Designing a nanobody against a mycobacterial STAS domain protein

How does a binder grip a surface with few large side chains to hold? This site, on a STAS domain-containing protein from Mycobacteriaceae, mixes alanines, glycines and exposed backbone with scattered charged and hydrophobic groups. Burying its polar atoms means replacing the hydrogen bonds they make with water.

The target: MTPVGTRRLYRPDPTSVGVHEQWGAASAEARRSQDTLVVFVRGEVDAANCGRLADYLERHAAIAENFVVDTSAVDFFAASALAVLHRVDSCCTRGGMTWRLVAGHAVGRVMRLCGTEDLPQAENLEAALHQADSPPVSVVG

The starting nanobody: QLQLVESGGGLVQAGGSMRLSCAASRNTIGFLVGWHRQAPGKQRELVAKIFDTVTGYADSVKGRFTISRDNTKNTVYLQMNSLKVEDTAVYYCAALDRARRVKYWGQGTQVTVSS

All structures and binding effects here are predicted by computer, not measured in a laboratory. Numbering runs sequentially along each chain, without an antibody scheme. Each mutant is built from and compared with the incumbent, the best design so far.

1. Problem: Does F51N weaken or strengthen association with the target? Solution: It is predicted to weaken it greatly. The binder's Phe51, in CDR2, lies against target Gly95 and Gly96, while the mutant has no reliable pose. Glycines leave backbone open to a flat ring, and small, polar asparagine probably covers it poorly.

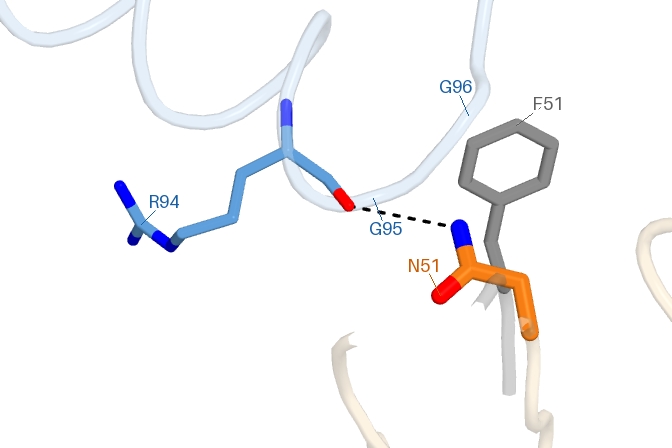
F51N beside target Arg94, Gly95 and Gly96, with the old side chain gray, the new one orange and target residues blue. These views use one predicted model apiece and draw its polar contacts as dashes; the text follows the consensus of the predictions, so the two can differ.

2. Problem: Is L32G/V54A expected to keep, gain or lose binding? Solution: It is expected to lose heavily. Binder Leu32 only grazes target Glu65 and Gly95, while binder Val54 rests on target Arg94. Trimming both leaves no convincing pose, perhaps through lost hydrophobic surface, though neither mutation can be blamed alone.

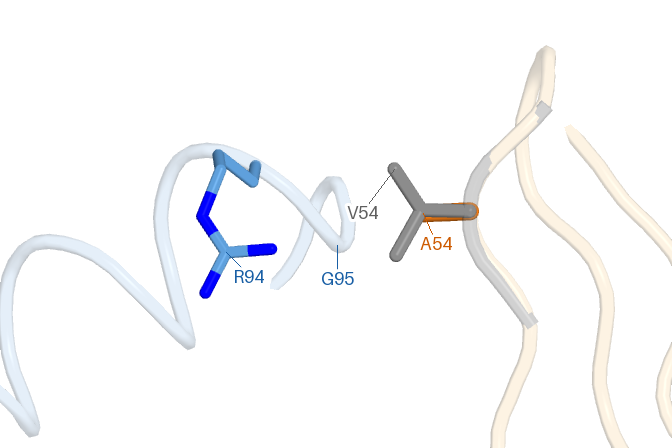
V54A near target Arg94 and Gly95, with the mutant laid onto the earlier pose.

3. Problem: If built, would V54Y/K103R beat the incumbent? Solution: Probably not; its predicted binding falls short, and its placement is uncertain. Binder Lys103 forms a salt bridge with target Glu65 and pairs backbones with target Val137 and Val139. Arginine keeps the charge, but its broader tip may fit badly, as may tyrosine beside target Arg94.

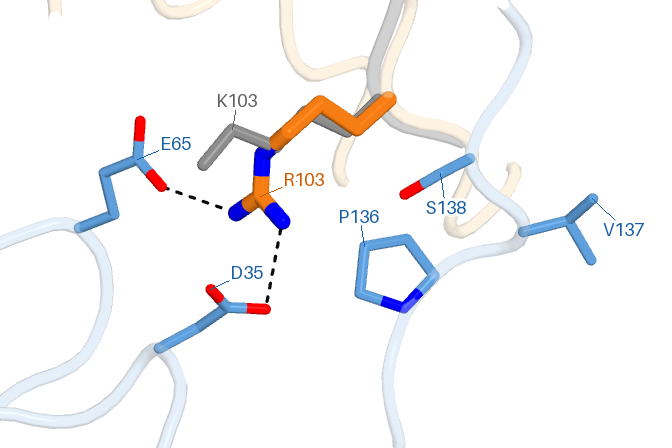
K103R among target Glu65, Pro136 and Val137.

4. Problem: How does Y104F look for binding? Solution: Unremarkable, with predicted binding about unchanged. Either ring sits against target Val139, suggesting that the hydroxyl is dispensable. Binder Arg98 gains a hydrogen bond to target Thr98 without evident benefit, and the incumbent stays.

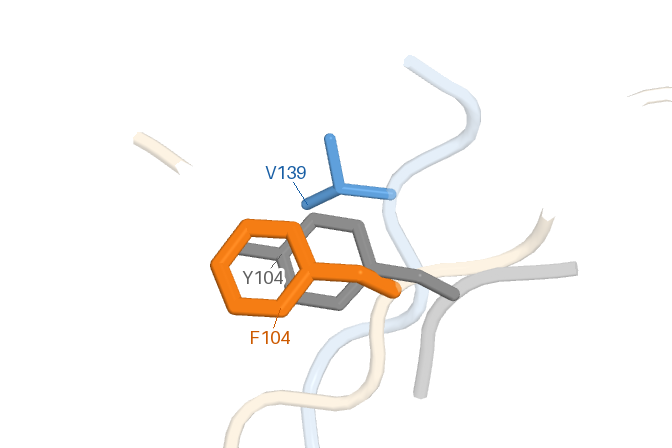
Y104F beside target Val139.

5. Problem: At a best estimate, does V54Q/R101L strengthen, weaken or preserve binding? Solution: It weakens it, by this prediction, and no dependable pose emerges. Glutamine puts a polar group where valine meets target Arg94, and leucine cannot reproduce binder Arg101's side-chain hydrogen bond to the backbone of target Ser134. Either change could be responsible.

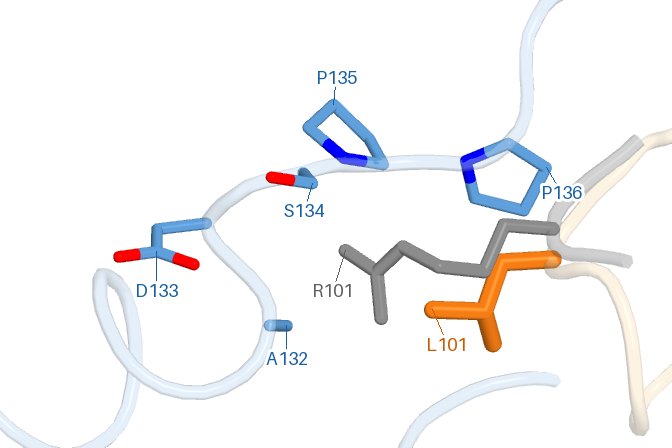
R101L near target Asp133, Ser134 and Pro136, with the mutant laid onto the earlier pose.

6. Problem: Does A58Y weaken or strengthen the association? Solution: Neither, in the model. Binder Ala58 scarcely reaches target Ile63, whereas tyrosine settles against it. The added contact brings no clear gain, so the mutation is left behind.

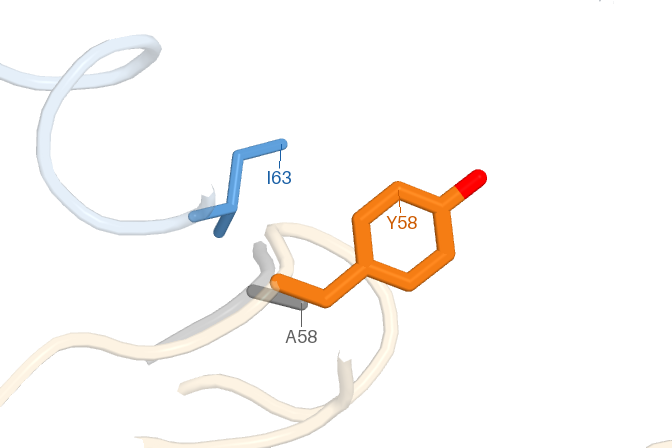
A58Y beside target Ile63.

7. Problem: Should we expect L32Q/Y104F to keep, gain or lose binding? Solution: Expect it to keep about the same binding. Binder Gln32 brushes the target as lightly as leucine does, and Phe104 retains the contact with target Val139. Binder Gln3 and Arg98 pick up contacts with target Gly141 and Gly96 respectively, but the incumbent stands.

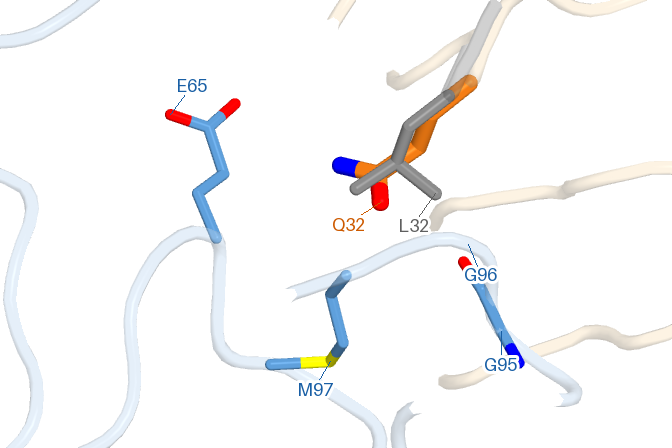
L32Q near target Glu65, Gly95, Gly96 and Met97.

8. Problem: Would F51L/V102Y, once made, outdo the incumbent? Solution: Probably not; modelled binding falls far short, with no trustworthy pose. Leucine keeps hydrophobicity but gives up the flat face over target Gly95 and Gly96. That echoes F51N, although tyrosine could also crowd the target strand that binder Val102 only skims.

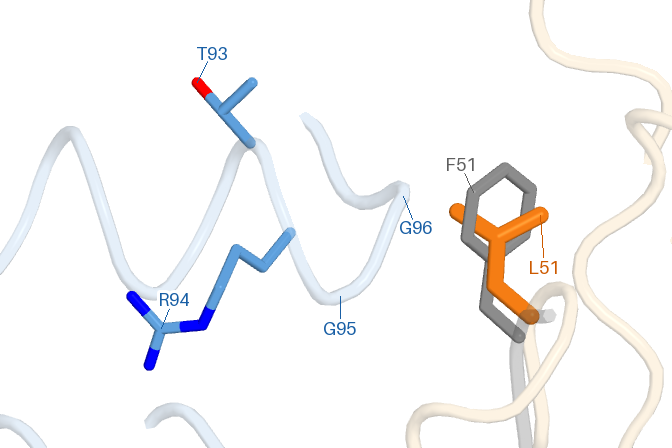
F51L beside target Arg94, Gly95 and Gly96.

9. Problem: How does Y57H/R101K look for binding? Solution: Promising: predicted binding improves, and both mutations enter the incumbent. Binder His57, like tyrosine, hardly meets target Ala62 and Ile63. Binder Lys101 keeps the backbone pairing with target Val137 but loses the bond to Ser134, while binder Gln3 gains contact with target Gly141. These contacts do not clearly explain the gain or assign it to either mutation.

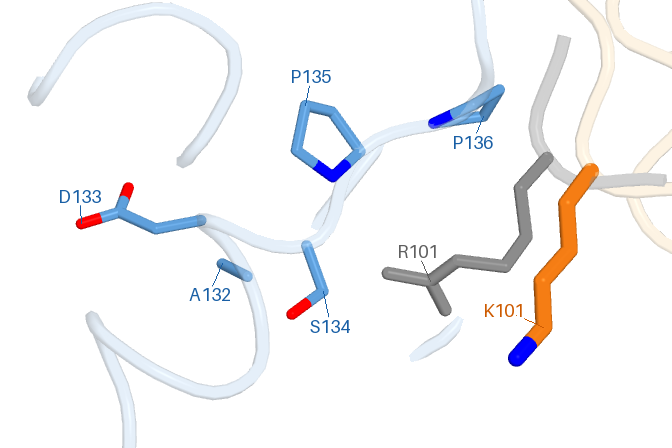
R101K near target Asp133, Ser134 and Pro136.

10. Problem: What is the best estimate for F51A: stronger, weaker or preserved binding? Solution: Much weaker, as computed. A methyl group replaces the ring covering target Gly95 and Gly96, and the binder can no longer be placed with confidence. That broad contact again appears important.

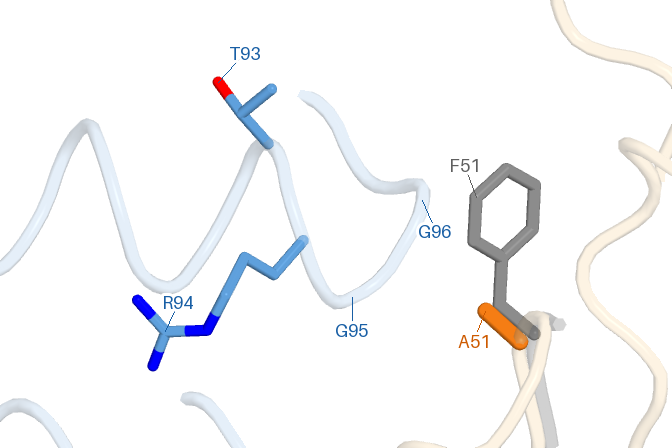
F51A beside target Thr93, Arg94, Gly95 and Gly96.

11. Problem: Does G56F weaken or strengthen the association? Solution: It is predicted to strengthen it, and is carried forward. Binder Gly56 makes only glancing contact with target Ala62, whereas phenylalanine reaches target Val17, plausibly burying more hydrophobic surface. The pose also shifts: binder Phe51 now rests on target Ala62, and binder Leu32 and Lys49 on target Ile63.

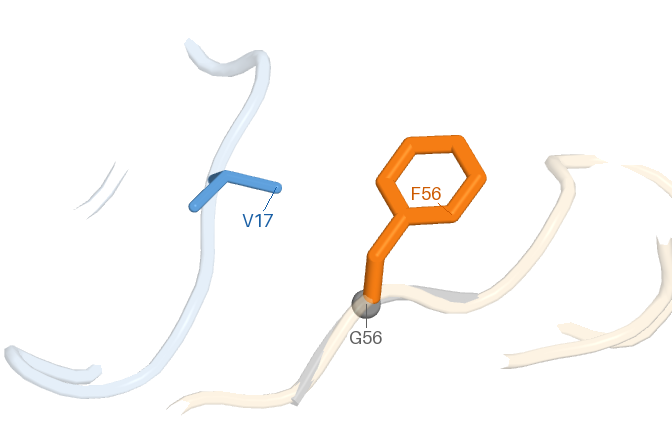
G56F beside target Val17, with the old binder laid onto the new pose.

12. Problem: Is K49E/R98Q likely to keep, gain or lose binding? Solution: A large loss is predicted. Binder Lys49 and Arg98 donate hydrogen bonds to the target backbone from Ala61 to Ala64. In the mutant the pose moves, with Glu49 forming a salt bridge to target Arg32 and Gln98 bonding to the backbone of target Ile63. Positive side chains probably suit the carbonyls at this helix end better, though the two mutations are not tested separately.

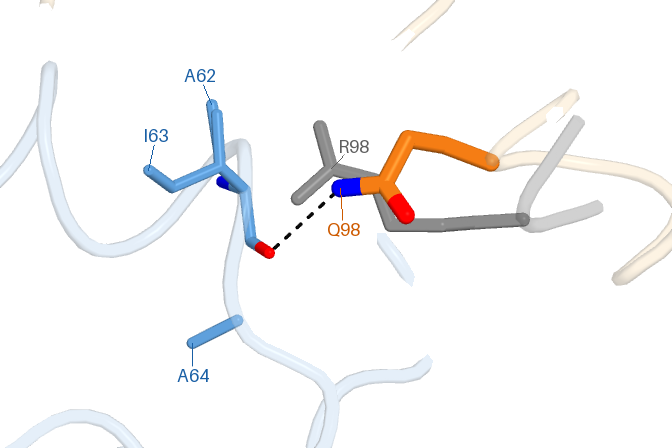
R98Q near target Ala62, Ile63 and Ala64, with the old binder laid onto the new pose.

13. Problem: Built on the present incumbent, would F51A bind better? Solution: Probably not; it is predicted to fall short. The ring now leans on target Ala62, which alanine only grazes. The loss is milder than before, perhaps because binder Phe56 supplies another foothold.

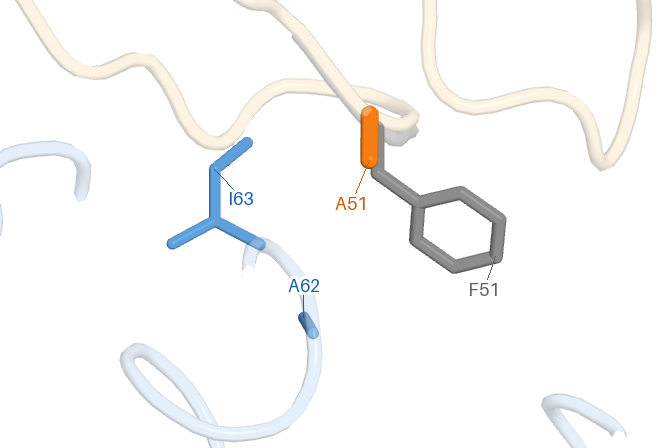
F51A beside target Ala62 and Ile63.

14. Problem: How does V102F/K103L look for binding? Solution: Very poor; predicted binding deteriorates sharply, leaving no credible pose. Leucine cannot make binder Lys103's salt bridge with target Glu65, and phenylalanine adds bulk where valine scarcely meets the target strand. The lost charge is a plausible cause, but it is not isolated.

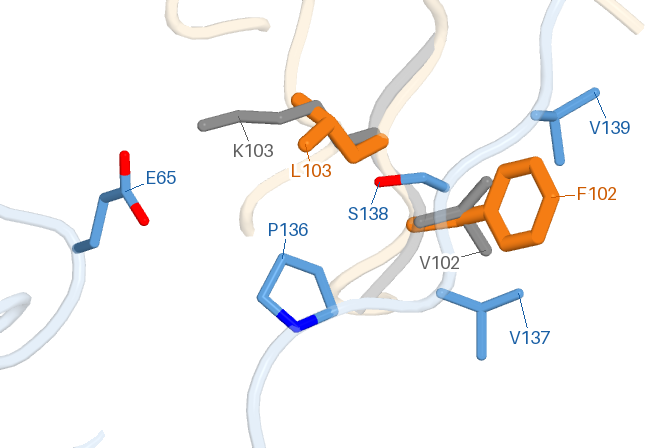
V102F/K103L near target Glu65, Pro136, Val137 and Val139, with the mutant laid onto the earlier pose.

15. Problem: Would you estimate that F31M/V54Y strengthens, weakens or preserves binding? Solution: It strengthens it, by this prediction, and both mutations are kept. Binder Tyr54 retains valine's contacts with target Arg59 and Ala62, gives up Ile63 and adds packing and a hydrogen bond with Glu58. Binder Arg98 and Ala99 gain bonds to the backbone of target Gly95 and Gly96, while Arg98 loses one to target Ala61. Binder position 31 makes no stable contact either way, yet could contribute indirectly. The contrast with V54Y/K103R may reflect the different pose or partner mutation.

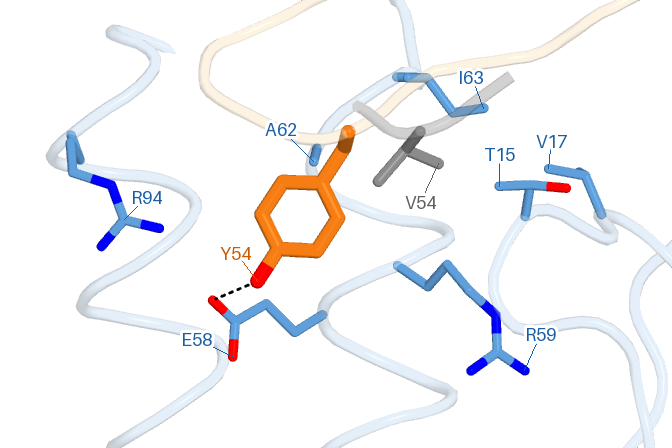
V54Y among target Glu58, Arg59, Ala62 and Ile63.

16. Problem: Does L32V weaken or strengthen the association? Solution: It weakens it greatly in the model, and the pose becomes uncertain. Binder Leu32 now nestles against target Ile63. Valine is also hydrophobic, but is shorter and branches nearer the backbone, so it may not reach.

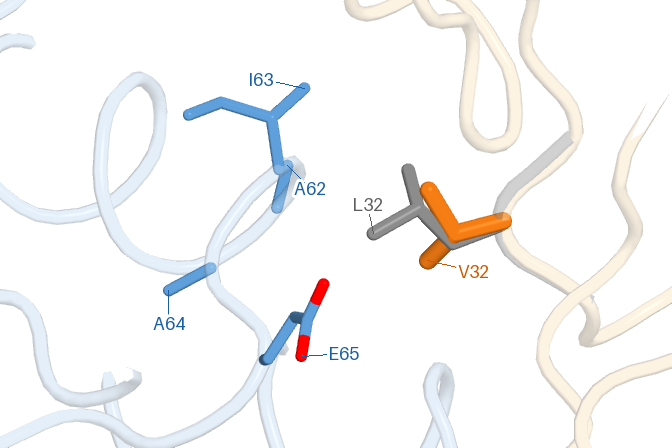
L32V near target Ala62, Ile63 and Glu65, with the mutant laid onto the earlier pose.

The best design is mutant 15, carrying F31M/V54Y/G56F/Y57H/R101K. It is predicted to bind far better than the start, with moderate confidence in the modelled interface.

Its sequence: QLQLVESGGGLVQAGGSMRLSCAASRNTIGMLVGWHRQAPGKQRELVAKIFDTYTFHADSVKGRFTISRDNTKNTVYLQMNSLKVEDTAVYYCAALDRARKVKYWGQGTQVTVSS

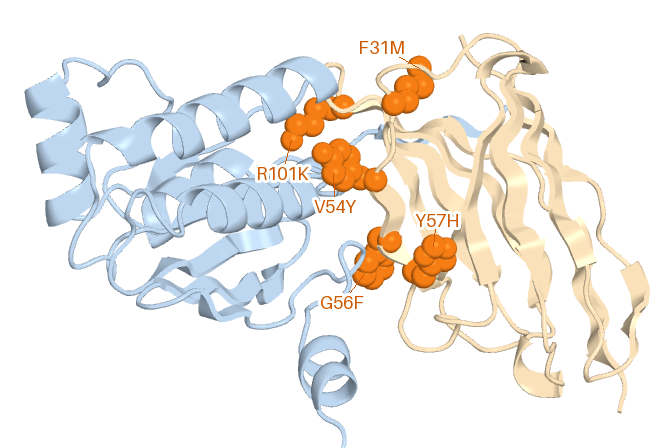
The final complex, with the target pale blue, the binder pale orange and side chains that differ from the start as orange spheres.

What does this target want? Around the target helix ending at Ile63, the predictions favor aromatic binder residues: Phe51 against target Ala62 and Gly95, Phe56 against Val17 and Ile63, and Tyr54, introduced with Met31, bonding to Glu58. They also favor leucine's reach at binder position 32, and long, positive hydrogen-bond donors at 49 and 98 to meet exposed backbone.

Along the target's terminal strand, binder Lys101, Lys103 and Trp105 pair backbone to backbone, with Lys103 also meeting target Glu65. Either tyrosine or phenylalanine serves at binder position 104. The predictions argue against removing the ring at 51, shortening 32, or making paired changes that strip positive charge from 49 and 98, from 101 or from 103.